Designing a minibinder against a bacterial BrnT family toxin

Target sequence: MRAISSIKWTEENVQHIARHGIRPEEVEEVCFNEDNVPFIRSGRENLHYVFGRTYSGRFLFVVAKFARHGEARVITARDMNTWEKNYFKKRGK

Starting binder sequence: DDFDDAVVLRRIRRLKISKAGRRFVRRLVKTEGRKAAIRIVRELLRALRAGDLRKAMAIYRAAQAKDPNFVTQREFWKVLHLLRKQLKQ

Predicted complex (target, then binder):
Amino acid sequence: MRAISSIKWTEENVQHIARHGIRPEEVEEVCFNEDNVPFIRSGRENLHYVFGRTYSGRFLFVVAKFARHGEARVITARDMNTWEKNYFKKRGK
Amino acid sequence: DDFDDAVVLRRIRRLKISKAGRRFVRRLVKTEGRKAAIRIVRELLRALRAGDLRKAMAIYRAAQAKDPNFVTQREFWKVLHLLRKQLKQ
């Protein structure tokens, strides 16, 4: 799996996720969580759908687009709905 | 001071057991020098004890600004994970 090493933040994508009450550090917590490894689905056009938790326990859904050298851009991020939380809980079963 | 130099140096030594920790310390010392690296790790430990991840990320960005080849966000979050484990013991 091609892993995300860094997220490139722009004013535009920071402002976009802020509309959902999400800060850049929360997205990084989810993507790089060593205690609760995120569940990641690959999509078309280098899109990745990231299901994970912050260290405070918040359930986030992140859409990221891969670029070269492990860098990714965040397309959007939001809280999971109930179905997504259940989906995430079952991911290793 | 909870984090005198001896305590910080012990935390740094433990960090260097891991590959990510060794890379982090090496890059930080190369860019900032040994004394500044100790002060920076102390600030990082204080931020983690306070649960202040915004401060921790500000520390990362300041180091990255001085060294374009500084560790990646993934490597830094692994360092944070290792330090947090040390603090919880």

All structures and binding effects described here are computed predictions, and none is an experimental result.

1. Is the target predicted to be bound less tightly after the binder mutations R54K and K78E? Yes, much less tightly. In the starting design, Arg54 on helix 4 forms a salt bridge with the target's Glu25 and lies against its Arg23, while Lys78 on helix 5 grazes its Glu34. The variant cannot be placed reliably on the target. Repulsion between the new Glu78 and Glu34 is one possible cause. The starting design remains the parent sequence.

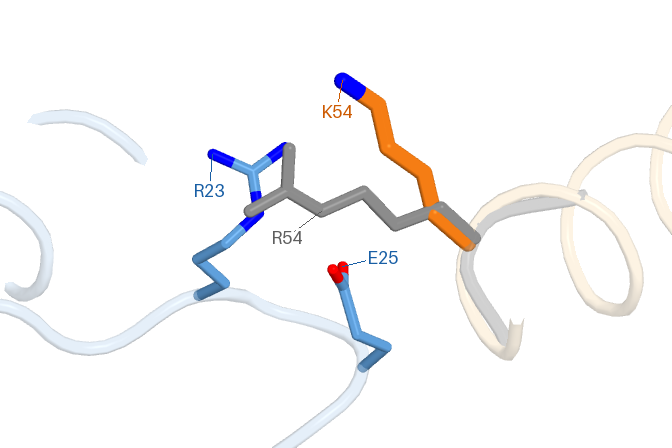
R54K overlaid on the earlier pose near Arg23 and Glu25, with the old side chain gray, the new one orange and target residues blue. The close-ups each come from a single predicted structure, whose polar contacts are dashed; the text goes by what most predictions agree on, which may be fewer bonds.

2. If we introduce L53M and H81R, should we expect the binder to improve? Yes, improvement is expected. On helix 4, Leu53 rests on the target's Glu29, whereas Met53 rests on Glu25. On helix 5, His81 hydrogen-bonds to the target's Asp35, and Arg81 turns this into a salt bridge while still touching Glu34. A long, positive side chain plausibly suits this acidic loop, though either mutation could supply the gain. Both enter the parent sequence.

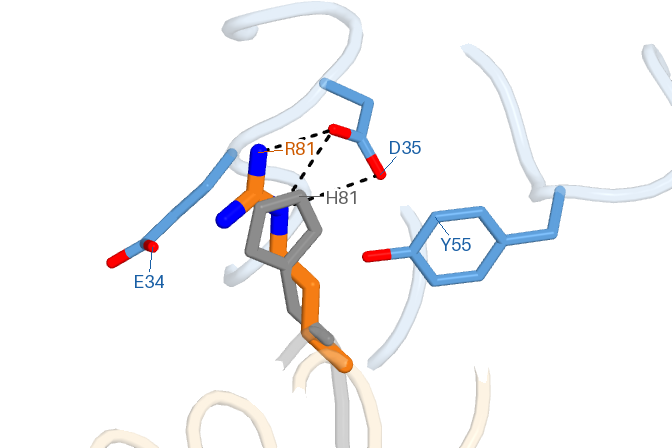
H81R with the target's Glu34, Asp35 and Tyr55.

3. Are R54E and R74K together predicted to be favourable for binding? No, strongly unfavourable. Glu54 trades the salt bridge with the target's Glu25 for one with Arg23. On helix 5, Lys74 keeps arginine's backbone hydrogen bond to the target's Ser5 and its packing on Ser5 and Phe32, but loses the hydrogen bond to the Ile4 backbone. The binder's Gln73 also loses its bond to Ser6. A weakened hold on this stretch of the target may contribute.

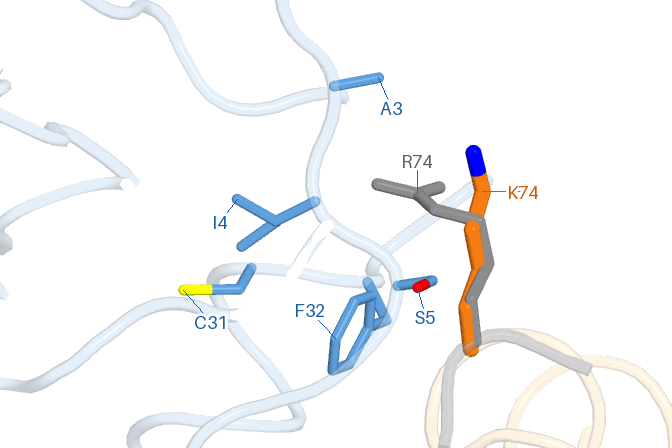
R74K with the target's Ile4, Ser5 and Phe32.

4. What is the predicted effect of R74G and R84I on binding? Strongly negative. In the parent sequence, Arg74 engages the target's Ile4, Ser5 and Phe32, and Arg84, further along helix 5, leans on its Tyr55. No dependable pose emerges for the variant. Glycine removes the side chain and tends to destabilise helices, so it is a reasonable suspect, although R84I may share the blame.

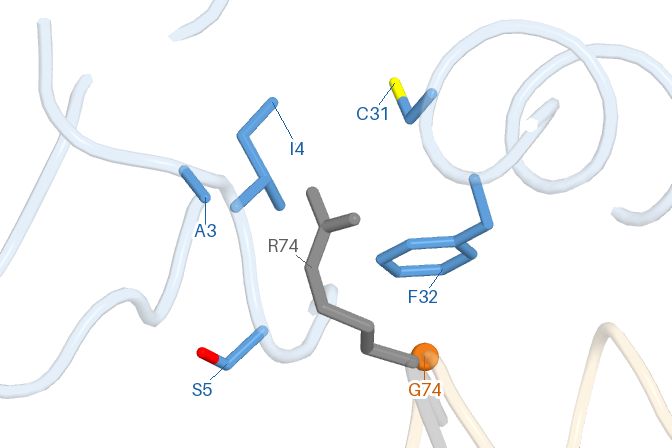
R74G with the target's Ile4, Ser5 and Phe32.

5. Is the target expected to be bound less tightly after T72S and R81M? Yes, less tightly. In the loop before helix 5, Ser72 touches the target's Ser5 just as threonine does. Met81 gives up Glu34 and the Asp35 salt bridge and settles against the target's Tyr55, while the binder's Gln73 loses contacts with Ser6 and Glu28. The missing positive charge seems the likelier cause.

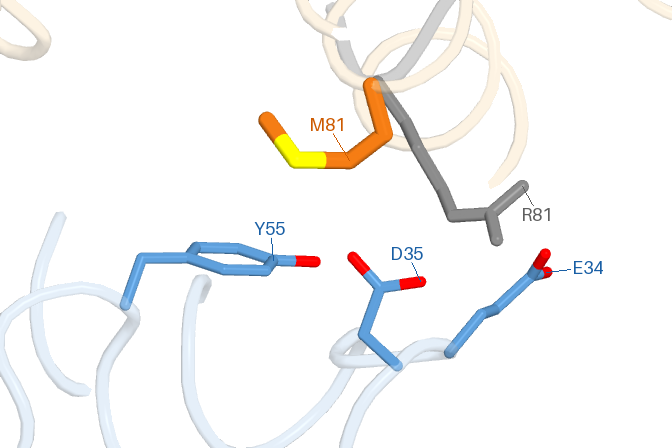
R81M with the target's Glu34, Asp35 and Tyr55.

6. Should we expect I17K and K78R to improve the binder? Yes, the prediction improves. Position 17, on helix 1, makes no lasting contact with the target as either residue. Lys78 already forms a salt bridge with the target's Glu34 in the parent sequence, and Arg78 keeps it. Arginine's broader charged group may pair better with a carboxylate, but the contacts do not explain the gain. Both mutations are carried forward.

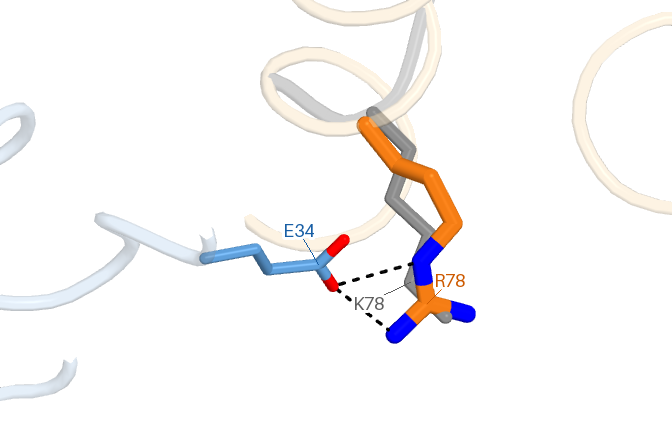
K78R with the target's Glu34.

7. Is the combination of Q73F and R74D computed to favour binding? No, it is highly unfavourable. At the start of helix 5, Gln73 hydrogen-bonds to the target's Ser5, Ser6 and Ile7 and fits against Glu28 and Phe32. The variant's position on the target is uncertain. Phenylalanine has no side-chain group to bond with the Ile7 backbone, and aspartate cannot replace Arg74 as a donor to Ile4, so both may do harm.

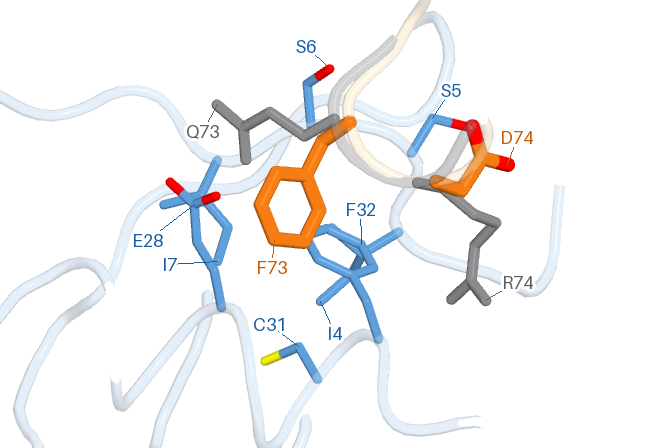
Q73F and R74D overlaid on the earlier pose, with the target's Ile4 to Ile7, Glu28 and Phe32.

8. How do R54E and R81A affect modelled binding? Very negatively. Glu54 pairs with the target's Arg23 but now sits near the like-charged Glu25. Ala81 is too short to reach the target's Glu34 and Asp35, so the salt bridges to them vanish. The binder's Met57, on helix 4, also leaves Glu25 and Glu28. Both mutations make the binder more negative, which probably fits this acidic surface poorly.

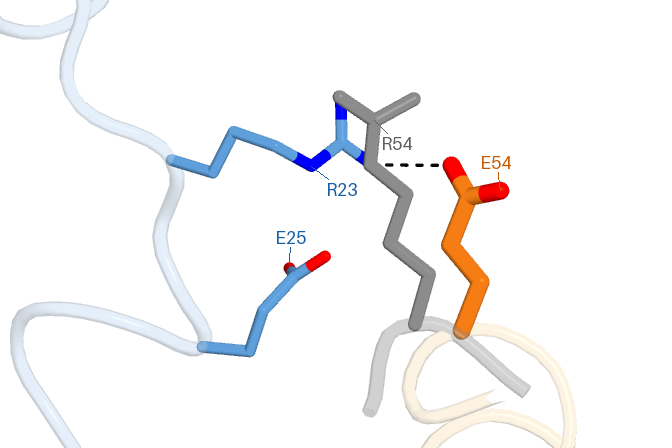
R54E with the target's Arg23 and Glu25.

9. Do R54W and R74G loosen the predicted hold on the target? Yes, greatly. Arg54's salt bridge to the target's Glu25 and Arg74's side-chain bond to Ile4 both become impossible, and no convincing complex is found. Because Gly74 also accompanies the large decline in step 4, this step says little about tryptophan at position 54.

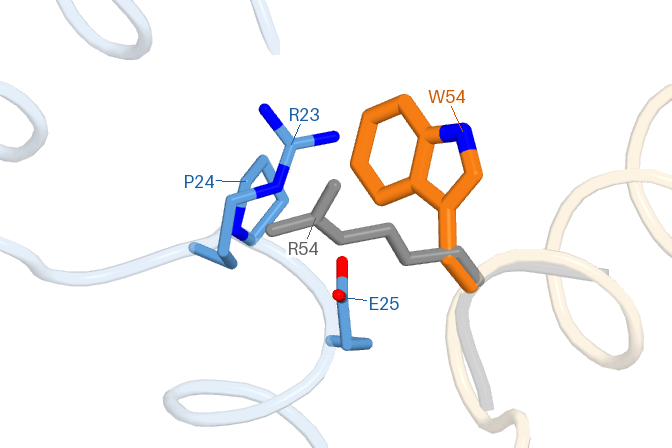
R54W overlaid on the earlier pose, with the target's Arg23, Pro24 and Glu25.

10. If we introduce M53V and R74K, should we expect improvement? No, expect a decline. Val53 still touches the target's Glu25, but the binder's Met57 slips off Glu25 and Glu28. As in step 3, Lys74 stays against the target's Ser5 and Phe32 without bonding to Ile4, and Gln73 loses its bond to Ser6. The repetition suggests that positive charge alone cannot replace arginine's reach and hydrogen-bonding geometry.

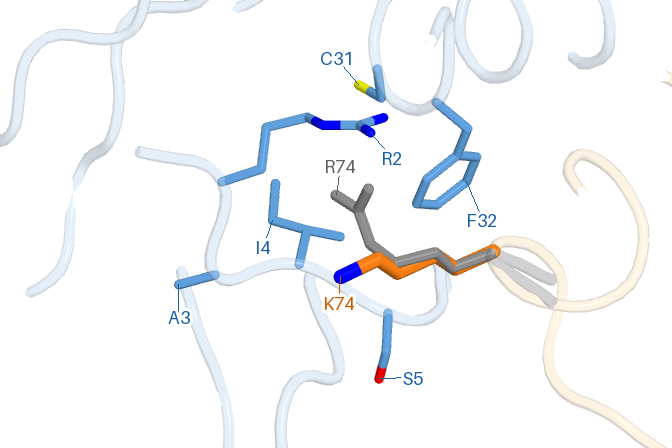
R74K with the target's Ile4, Ser5 and Phe32.

11. Are Q73L and R74E predicted to be a favourable pair? No, a very unfavourable one. Leucine is close to glutamine in size but lacks the amide that bonds to the target's Ile7 backbone, and glutamate cannot donate arginine's hydrogen bond to Ile4. As in step 7, the variant has no trustworthy pose, which suggests that at least one of these polar side chains anchors the binder.

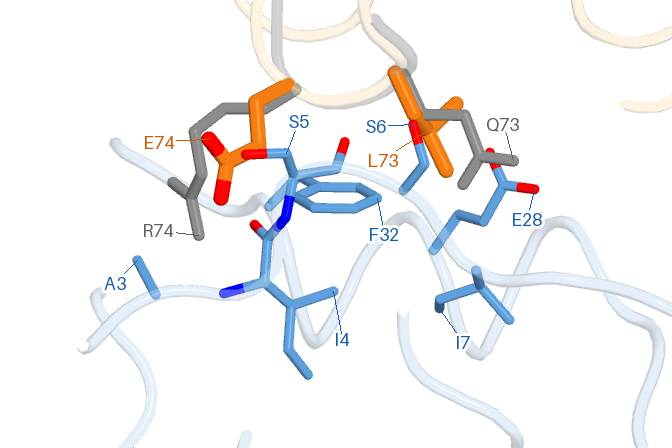
Q73L and R74E overlaid on the earlier pose, with the target's Ile4 to Ile7, Glu28 and Phe32.

12. What is the expected effect of R81I and K85E on binding? Sharply negative. Ile81 still touches the target's Glu34 but forms no salt bridge with it or with Asp35. One turn along helix 5, Lys85 only brushes Asp35, and Glu85 places a negative charge beside it. The acidic loop thus appears to lose attraction and gain repulsion together.

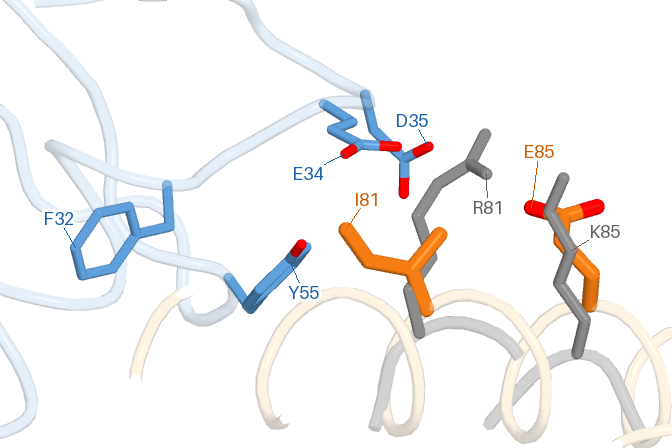
R81I and K85E with the target's Glu34, Asp35 and Tyr55.

13. Is the target predicted to be held less tightly after R74H and R84K? Yes, far less tightly. His74 keeps the contacts with the target's Ser5 and Phe32 and gains a hydrogen bond to Glu34, but loses the one to Ile4. Lys84 leaves the target's Tyr55, and the binder's Met53 and Met57 lift off Glu25. The recurring loss at Ile4 points to position 74, without proving it responsible.

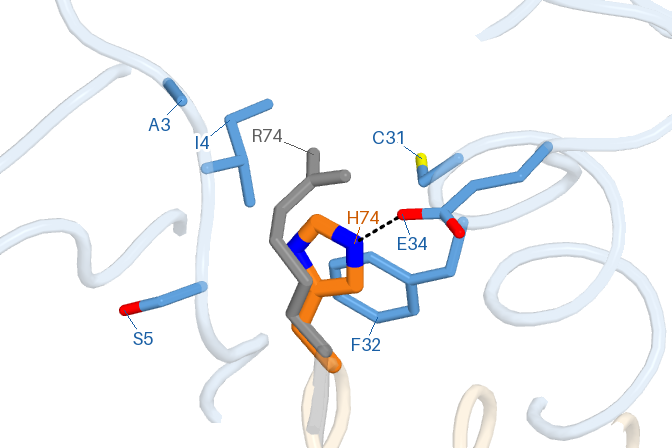
R74H with the target's Ile4, Ser5, Phe32 and Glu34.

14. Should we expect a better binder with R54M and R84M? No, a poorer one is predicted. Met54 loses the salt bridge and only skims the target's Arg23 and Glu25, while Met84 no longer holds Tyr55. The binder's Met57 also loses Glu25 and Glu28, and Gln73 its bond to Ser6. The decline may reflect contacts removed with nothing in their place.

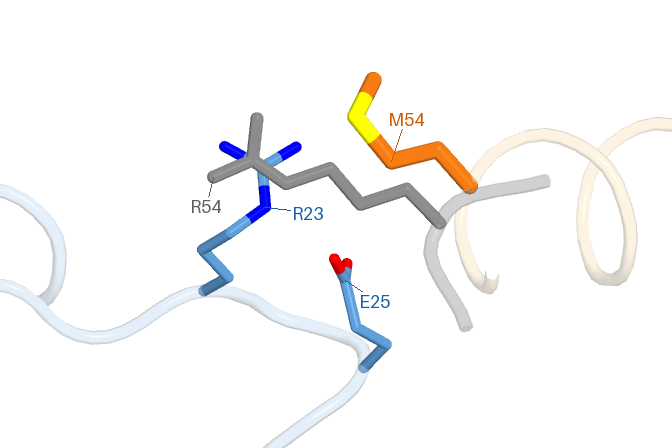
R54M with the target's Arg23 and Glu25.

15. Are R54Q and Q73K favourable for modelled binding? No, markedly unfavourable. Gln54 hardly reaches the target's Arg23 and Glu25. Lys73 keeps the backbone bond to the target's Ser5 and gains a salt bridge with Glu28, but loses Ser6 and Ile7. A new charge pair apparently does not compensate for the looser hold on that strand and on Glu25.

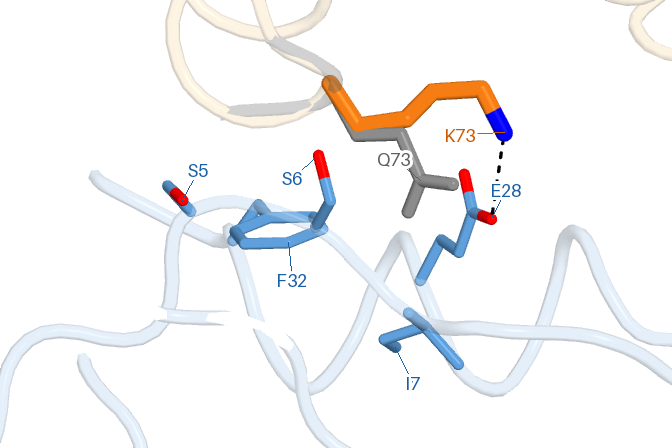
Q73K with the target's Ser5, Ser6, Ile7, Glu28 and Phe32.

16. What is the predicted effect of E43A and W77F? Positive. Position 43, on helix 3, has no lasting target contact before or after. On helix 5, Phe77 loses tryptophan's hydrogen bond to the target's Glu28 but still nestles among Glu28, Glu29, Phe32 and Tyr55. The binder's Arg61, on helix 4, gains a salt bridge with Glu28, and Met53 reaches Glu29 and Tyr55, though Arg81 loses its bridge to Glu34. The smaller ring may let helix 4 settle closer, but E43A could also contribute. Both join the parent sequence.

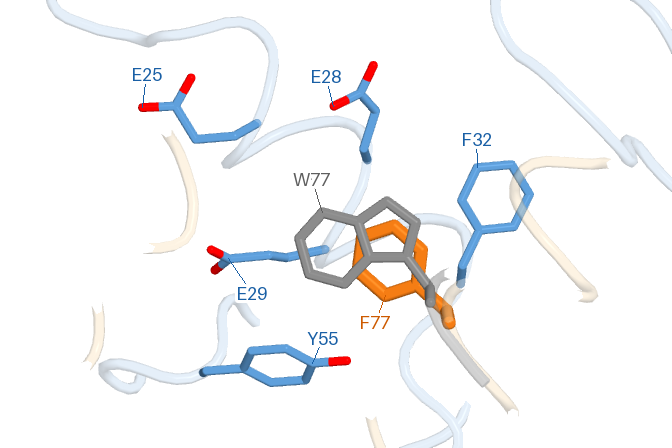
W77F with the target's Glu28, Glu29, Phe32 and Tyr55.

17. Is the target expected to be bound less tightly after K16R and L82F? No, about equally tightly. Neither position 16 on helix 1 nor position 82 on helix 5 touches the target consistently, before or after, which probably explains the indifference. The binder's Arg81 loses its packing on Glu34 at no evident cost. The parent sequence stays unchanged.

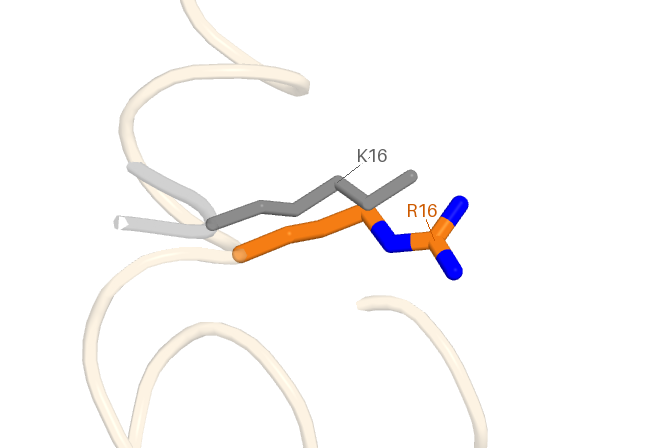
K16R, with no target residue near enough to be drawn.

18. If we introduce F77Y and R84S, should we expect the binder to improve? No, expect it to worsen. Tyr77 keeps phenylalanine's packing and adds a hydrogen bond to the target's Glu28, while the binder's Gln73 loses its own bond to that residue. Ser84 drops the salt bridge to Asp35 and the hydrogen bond to Tyr55 that Arg84 now makes. Arg81 regains its Glu34 bridge, but Met53 leaves Glu29. Competition for Glu28 or the short serine could account for the decline.

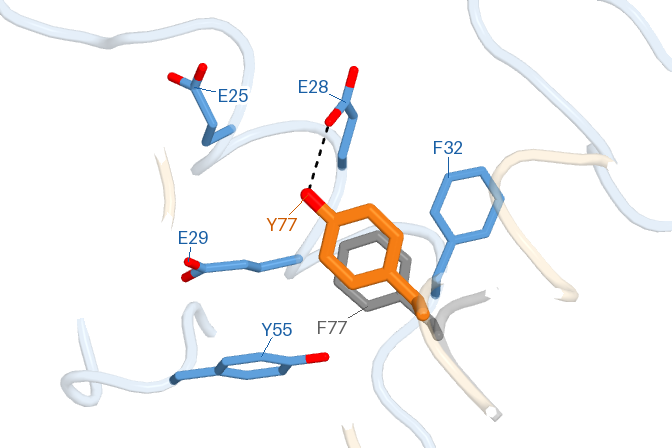
F77Y with the target's Glu28, Glu29, Phe32 and Tyr55.

19. Are R54Y and R84K predicted to favour binding? Yes, they are favourable. Tyr54 lies against the target's Glu25, giving up the salt bridge but also removing a positive charge beside Arg23. Lys84 retains only glancing contact with the target's Asp35 and Tyr55. The ring may offer packing that methionine and glutamine lack while easing repulsion, though the contacts explain the gain only partly. Both mutations are kept.

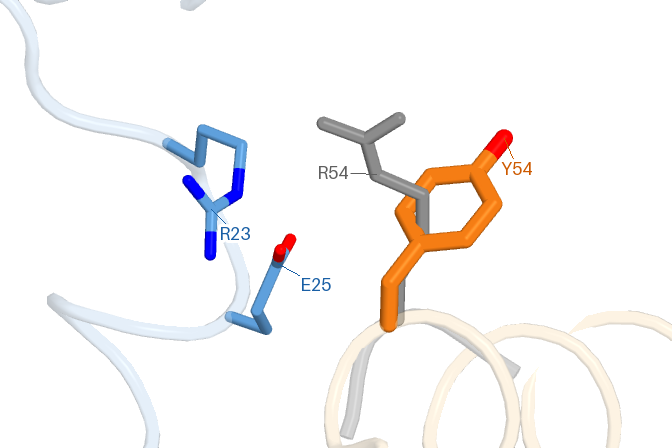
R54Y with the target's Arg23 and Glu25.

The design from step 19 is the best overall, carrying I17K, E43A, L53M, R54Y, W77F, K78R, H81R and R84K. It is predicted to bind far better than the starting design, with a confidently modelled interface.

Final binder sequence: DDFDDAVVLRRIRRLKKSKAGRRFVRRLVKTEGRKAAIRIVRALLRALRAGDMYKAMAIYRAAQAKDPNFVTQREFFRVLRLLKKQLKQ

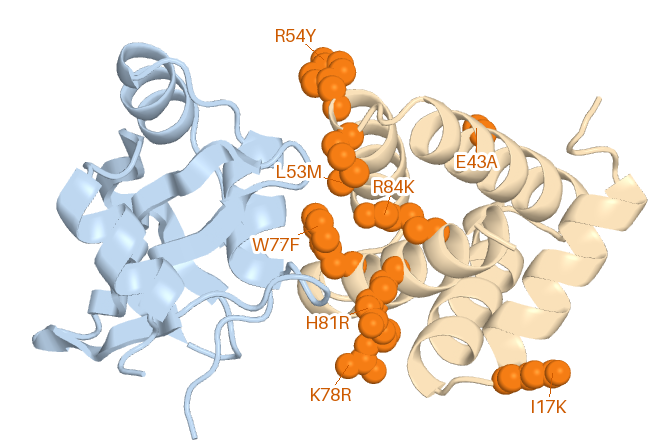
The final complex, with the target pale blue, the binder pale orange and the side chains that differ from the start as orange spheres.

The predictions favour a binder that meets this target with helices 4 and 5, although paired mutations leave each residue's share uncertain. Gln73 and Arg74 appear to be the anchor, hydrogen-bonding to the target's Ile4 to Ile7 and packing on its Phe32. Every variant that replaces either one fares worse, even with lysine. Position 77 suits an aromatic ring among the target's Glu28, Glu29, Phe32 and Tyr55, and the best designs use phenylalanine.

Around that centre, the predictions favour arginines facing acidic target residues: Arg61 at Glu28, Arg78 at Glu34 and Arg81 at Asp35. Along helix 4, Met53 packs on the target's Glu29 and Tyr55, while Tyr54 and Met57 cover Glu25, so position 54 need not be charged. Position 84 can give up its salt bridge, at least as lysine alongside Tyr54.

The predictions argue against acidic residues at binder positions 54, 74, 78 and 85, nonpolar residues at 81, and any mutation that exchanges the hydrogen bonds of Gln73 or Arg74 for a new contact elsewhere.